The starting design is a 93-residue minibinder that lays its first helix and the following loop against L-threonylcarbamoyladenylate synthase from Actinomycetes.

Target: MTRRFDCSDPSERAAGLREAVAAVRRGELVVLPTDTVYGVGADAFSPEAVARLLAAKGRGRNMPSPVLVGSPDALDGLVEVTARARELVAAFWPGGLTLVARHLASVELDLGETRGTVAVRMPAHSVAIELLDATGPLAVSSANLTGHDSPQDCDAAQGMLGDSVAVYLDGGPTAAAVPSSIVDITGEVPVLLRAGAIGADRLREVVPDLQER

Starting binder: SEEEDEELFEEAERKSLHLFLAYQYSDFPNKKDMEKFKEEIKELIKKYFEELKKHKKLKTKLTEEDGNLELEIEYKSSDGKTKSFSIKIDFGQ

The predicted pose of the binder on its target:
Amino acid sequence: MTRRFDCSDPSERAAGLREAVAAVRRGELVVLPTDTVYGVGADAFSPEAVARLLAAKGRGRNMPSPVLVGSPDALDGLVEVTARARELVAAFWPGGLTLVARHLASVELDLGETRGTVAVRMPAHSVAIELLDATGPLAVSSANLTGHDSPQDCDAAQGMLGDSVAVYLDGGPTAAAVPSSIVDITGEVPVLLRAGAIGADRLREVVPDLQER
Amino acid sequence: SEEEDEELFEEAERKSLHLFLAYQYSDFPNKKDMEKFKEEIKELIKKYFEELKKHKKLKTKLTEEDGNLELEIEYKSSDGKTKSFSIKIDFGQ
Repeated sequence: MTRRFDCSDPSERAAGLREAVAAVRRGELVVLPTDTVYGVGADAFSPEAVARLLAAKGRGRNMPSPVLVGSPDALDGLVEVTARARELVAAFWPGGLTLVARHLASVELDLGETRGTVAVRMPAHSVAIELLDATGPLAVSSANLTGHDSPQDCDAAQGMLGDSVAVYLDGGPTAAAVPSSIVDITGEVPVLLRAGAIGADRLREVVPDLQER
Repeated sequence: SEEEDEELFEEAERKSLHLFLAYQYSDFPNKKDMEKFKEEIKELIKKYFEELKKHKKLKTKLTEEDGNLELEIEYKSSDGKTKSFSIKIDFGQ
């Protein structure tokens, strides 16, 4: 049964987060606000839950979701954390930086056709961070049907995803949607894949050898 | 040299992967920006594969079907061993 919680009310927020954690642990989907747009999330380590996420969006395995984390420490369980990763995370997390890295060989991630990579970000939103601290890493995509605009409020997310989601966490409207900057650190030289919320000049202050795509 | 040719293949594989990842993890807040980025990535890939065709030691194939791109790169060393890379980028979703 689909439920929705108004996170502007502290008791509803507490109940909603408890229900969202339980839903994630059952392999079900949750909608959450982030610092950019509303996202739909699944347990990153559950292939069944990830498959539900892709199906809900009308998306194939050729379009895997990035992973959101509640703290920088979660990287240790996902990727080999290089000096580059630590510097970028220290400077820009939580916030609009997505890192693409090779995941640890010991970690079984089945997010889709990723070629051994994972995209990871720590969102700057208190509801998201609190959820992620309790659940661990979630595979999260924008909470829209594929090919539609990404939602900045919970009504829009629910209008698109309906009953495919177990819990909707309504944190009010998100700010103007500026996509994250994406930096590929899978090789020795970092590569800027997308200039978004963080400009190339700011990124080069941290990683001066950053290359453009 | 054979080492330089193998480095060319590895560079082509890496660059193709970077272009794939750039699109694969693109998640723009609106359709207009997403469509603009899709076309930008397609153009970069097409330009890059035109450059790769200049290197006779690489066998390359870029196929466009229903708006999607399939990228194939193959290198045969002098001792007959083959290295290959292929990737499909689905732009129509």

Binder L21, A22 and Y25 rest on target strands, among V100, T117, A119 and L193. The binder's second helix meets target R213, and its third strand meets target R115. All structures and outcomes here are computed predictions, untested by experiment. Replacements are always in the binder.

## Candidate 1

Problem: Binder L21 packs on target V100 and T117, L44 grazes target R213, and D90 hydrogen-bonds to target N62. What do L21I, L44K and D90E do?

Solution: The candidate comes out behind in the prediction. I21 trades target T117 for L193, and E90 keeps its hydrogen bond. K44 bonds to the backbone of target R213, but pairing two positive residues may be costly.

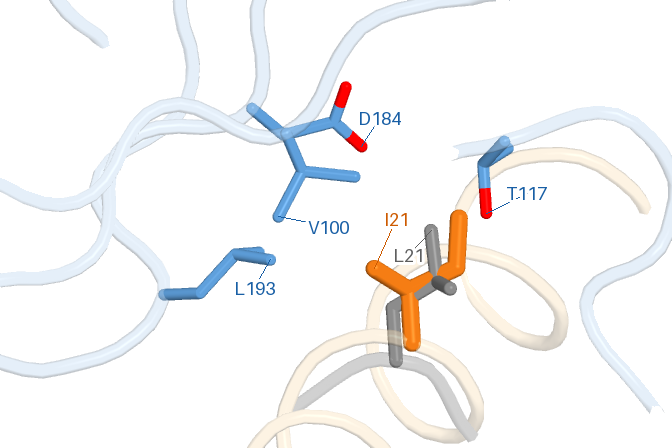
L21I near target V100, T117 and L193, with the old side chain gray, the new one orange and target residues blue. Each close-up shows one of several predicted models, with close polar atoms joined by dashes; the discussion ignores those that don't recur across predictions.

## Candidate 2

Problem: Binder L21 lies on target V100 and T117, and I41 on target R213. How do L21R and I41L fare?

Solution: They come out ahead in the prediction, giving a new lead. R21 forms a salt bridge with target D184 and a hydrogen bond with T186, while L41 has no steady contact. Those polar bonds probably outweigh the lost packing and the like charge of nearby target R102.

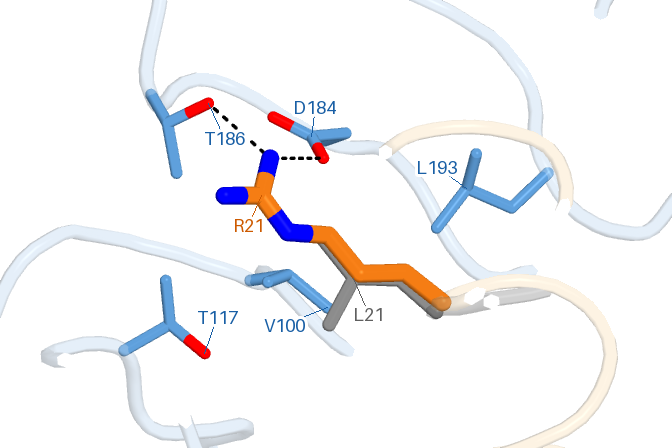
L21R with target V100, D184 and T186.

## Candidate 3

Problem: Binder Q24 packs on target P64 and bonds to the E113 backbone; F28 covers target P179 and R194. What follows from Q24N and F28E?

Solution: The prediction puts this far behind the current lead. The binder shifts, N24 bonding to the target's N62 backbone and E28 pairing with target K57. Asparagine may be too short to hold glutamine's contacts.

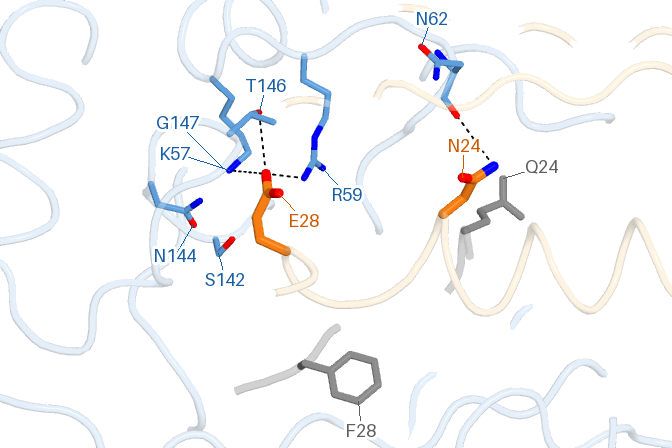
F28E and Q24N with target K57 and N62, the old binder overlaid on the new pose.

## Candidate 4

Problem: Binder I87, in the third strand, brushes target R115. What is the effect of I87E?

Solution: It falls far behind in the prediction, although E87 makes a salt bridge with target R115. Glutamate may suit the strand less well than isoleucine, and binder F28 also leaves target P179.

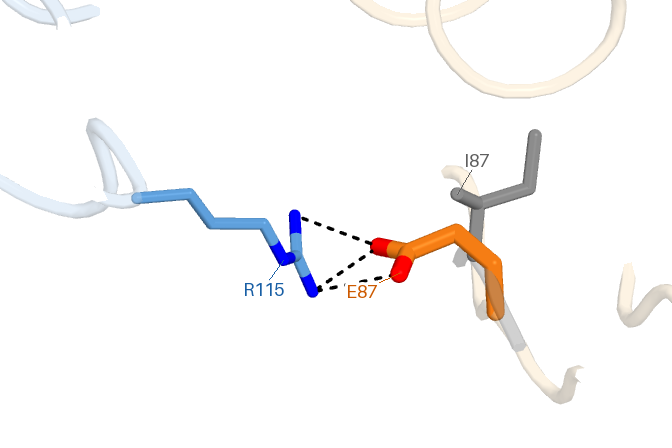
I87E beside target R115.

## Candidate 5

Problem: Binder F20, in the first helix, only skims target E113 and R115. How does F20K compare?

Solution: Far behind, by the prediction. K20 finds no steady partner, the binder moves, and its F28 loses target P179 and R194. The ring may support the binder's shape more than it grips the target.

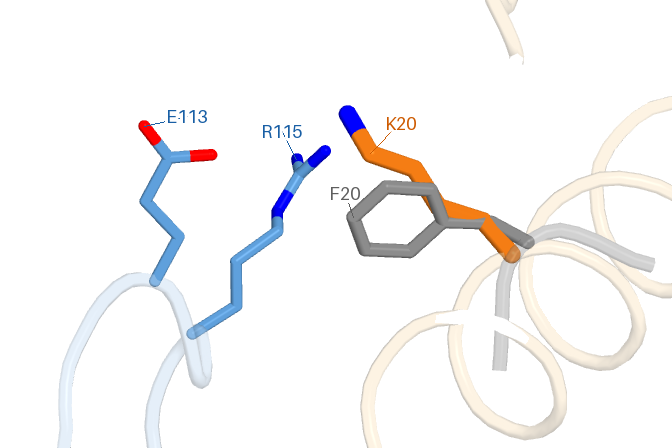
F20K near target E113 and R115.

## Candidate 6

Problem: Binder loop residue S26 lightly touches target M63, I182 and R194. What does S26R do?

Solution: It comes out behind in the prediction. R26 packs on target M63, but binder A22 loses target L193. A bulky cation may fit poorly near target R194.

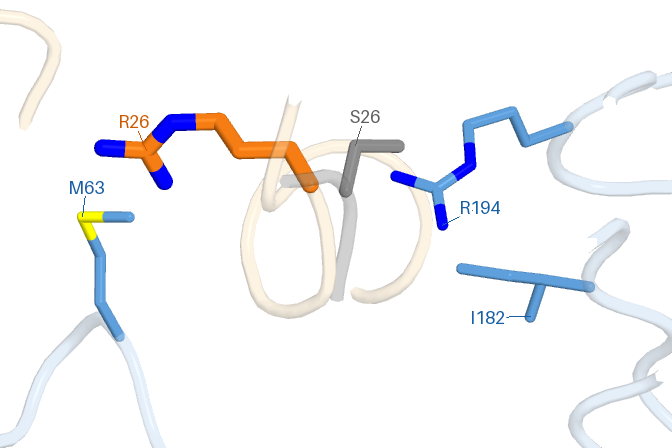
S26R among target M63, I182 and R194.

## Candidate 7

Problem: Binder L44, in the second helix, grazes target R213. What comes of L44W?

Solution: The prediction is about level, and the current lead stays. W44 packs on target R213, but extra bulk here seems to offer little.

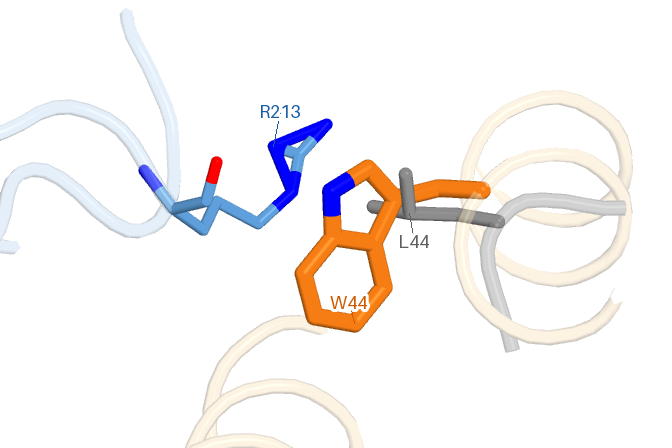
L44W beside target R213.

## Candidate 8

Problem: Binder A22 packs on target L193, while F85 and D90 brush target R115 and N62, respectively. How do A22G, F85R and D90H fare?

Solution: Together they trail in the prediction. The pose changes: H90 engages target N62 and M63, R85 has no steady contact, and G22 scarcely reaches target L193. Glycine may loosen the helix, though its effect is not isolated.

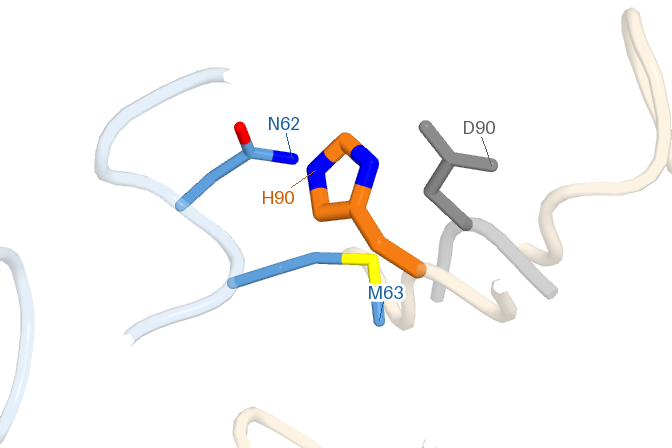
D90H with target N62 and M63, the old binder overlaid on the new pose.

## Candidate 9

Problem: Binder Y25 packs on target P64, V100 and A119 and hydrogen-bonds to T117; D90 skims target N62. What do Y25Q and D90T do?

Solution: The pair comes out behind in the prediction. T90 packs on target N62, but Q25 retains only target A119. Glutamine probably cannot fill this largely nonpolar patch as the ring does.

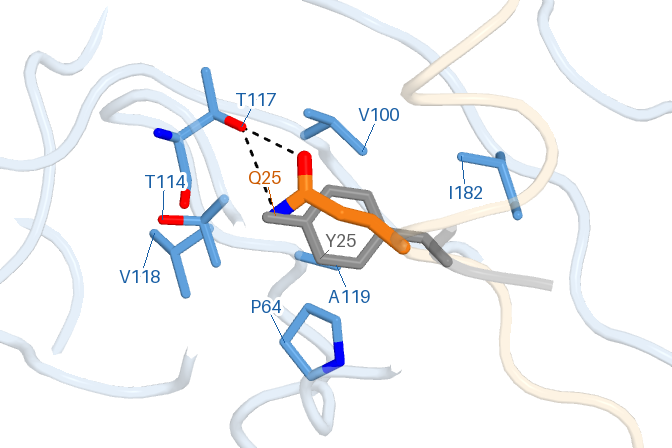
Y25Q among target P64, V100, T117 and A119.

## Candidate 10

Problem: Binder F20 skims target E113 and R115, A22 meets target L193, and Y23 meets target M63. What follows from F20M, A22F and Y23H?

Solution: This candidate lands far behind in the prediction. M20 grazes target R115, H23 keeps M63, and F22 spreads across L193, R194 and R213. Crowding at position 22 or losing either original ring could be responsible.

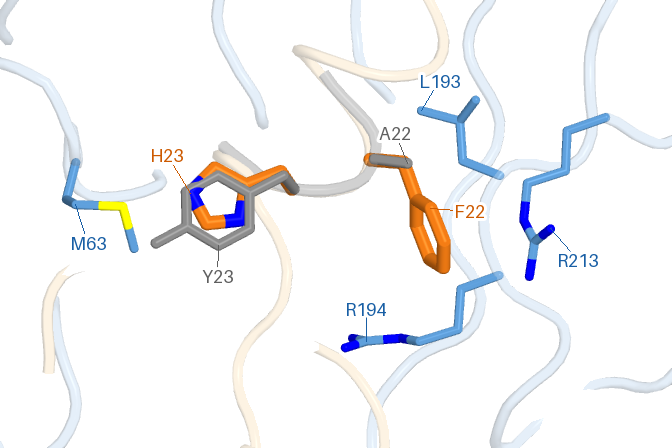
A22F and Y23H with target M63, L193, R194 and R213.

## Candidate 11

Problem: Binder Y23, in the first helix, packs on target M63. How does Y23W compare?

Solution: It comes out ahead in the prediction and becomes the current lead. W23 keeps the same partner, and binder F28 gains a backbone hydrogen bond to target S150. The broader ring plausibly covers methionine better.

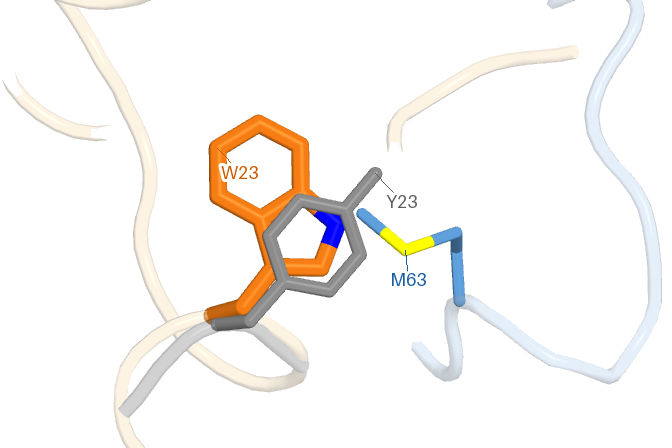
Y23W beside target M63.

## Candidate 12

Problem: Binder Q24 holds target P64 and E113, F28 meets target S150 and R194, and E70 has no steady contact. What do Q24D, F28E and E70I do?

Solution: The prediction leaves them far behind. In a shifted pose, D24 pairs with target R115 and E28 with target K57 and R59; I70 stays clear. The new salt bridges apparently cannot make up for the lost fit.

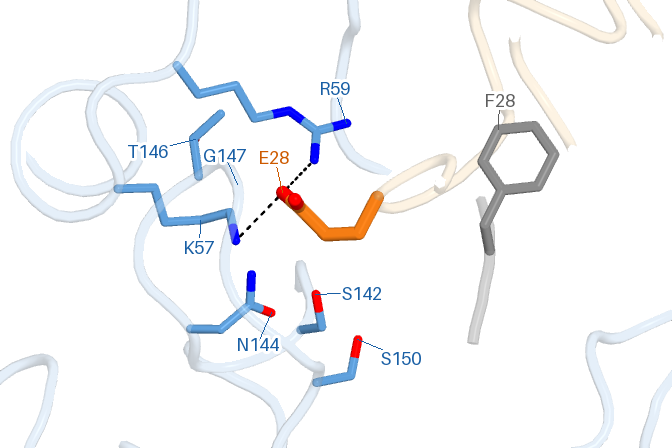
F28E with target K57, R59 and N144, the old binder overlaid on the new pose.

## Candidate 13

Problem: Binder R21 bonds to target D184 and T186, while N30 and L41 brush target D149 and R213, respectively. How do R21G, N30Q and L41A fare?

Solution: They drop far behind in the prediction. The binder shifts, and all three new residues make only glancing contact. Losing arginine's bonds is the likeliest cause.

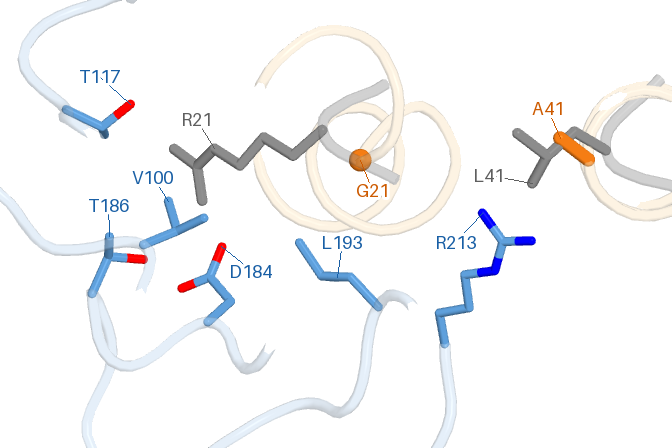
R21G and L41A with target D184, T186 and R213.

## Candidate 14

Problem: Binder Q24 packs on target P64 and bonds to the E113 backbone; D27's backbone bonds to target R194. What comes of Q24E and D27N?

Solution: The result is far behind in the prediction. N27 keeps its bond, but E24 keeps only the packing. Glutamine's length and hydrogen-donating amide may both matter, since every substitute tried lacks one or both.

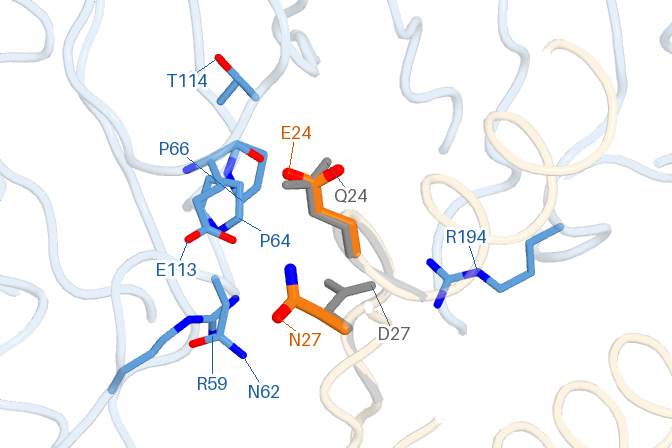
Q24E and D27N with target P64, E113 and R194.

## Candidate 15

Problem: Binder R21 bonds to target D184 and T186, and F37 packs on target R194 and R213. What do R21K and F37Y do?

Solution: They come out far behind in the prediction. K21 keeps the salt bridge but loses target T186, and Y37 loses target R213. Arginine's forked tip may bridge partners that lysine cannot, though either replacement could contribute.

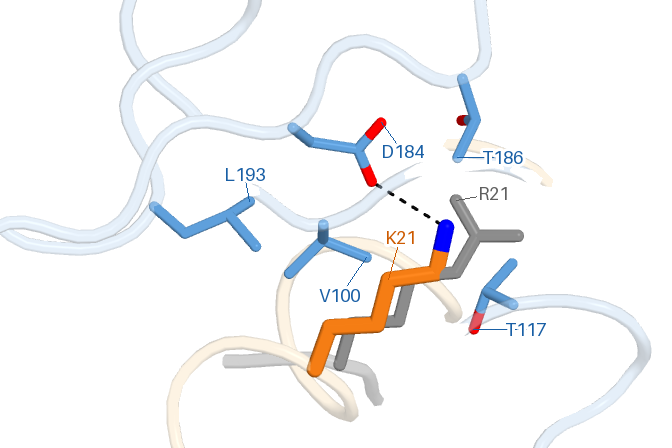
R21K with target D184 and T186.

## Candidate 16

Problem: Binder F28 meets target S150 and R194, L44 grazes target R213, and D66 has no steady contact. How do F28E, L44E and D66G fare?

Solution: The prediction puts them ahead, and all are kept. E28 packs on target P179 and forms a salt bridge with R194, E44 forms one with R213, and G66 stays clear. Charge matching probably helps, though no replacement is isolated. Both earlier F28E candidates also replaced Q24, which may explain their different outcomes.

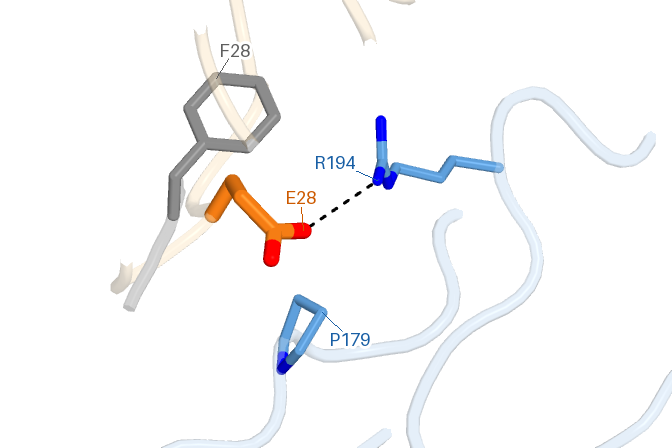
F28E with target P179 and R194.

## What the target wants

Candidate 16 is the best overall, far ahead of the start in the prediction and with a confidently modelled interface. It carries L21R, Y23W, F28E, I41L, L44E and D66G.

Final binder: SEEEDEELFEEAERKSLHLFRAWQYSDEPNKKDMEKFKEELKEEIKKYFEELKKHKKLKTKLTEEGGNLELEIEYKSSDGKTKSFSIKIDFGQ

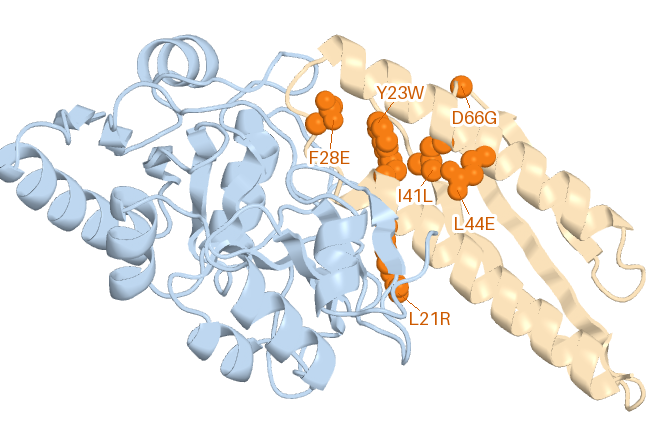
The final complex, target pale blue and binder pale orange, with side chains that differ from the start as orange spheres.

The predictions favor a first helix with arginine at 21 for target D184 and T186, alanine at 22 against L193, tryptophan at 23 on M63, glutamine at 24 for P64 and E113, and tyrosine at 25 over V100 and A119. With binder Q24 retained, they also favor glutamates at 28 and 44, facing target R194 and R213.

They disfavor lysine at binder position 20, arginine at 26 and glutamate at 87, each tested alone. Evidence from combined replacements also argues against shrinking binder residues 21, 24 or 25, or adding a salt bridge at the expense of the existing fit.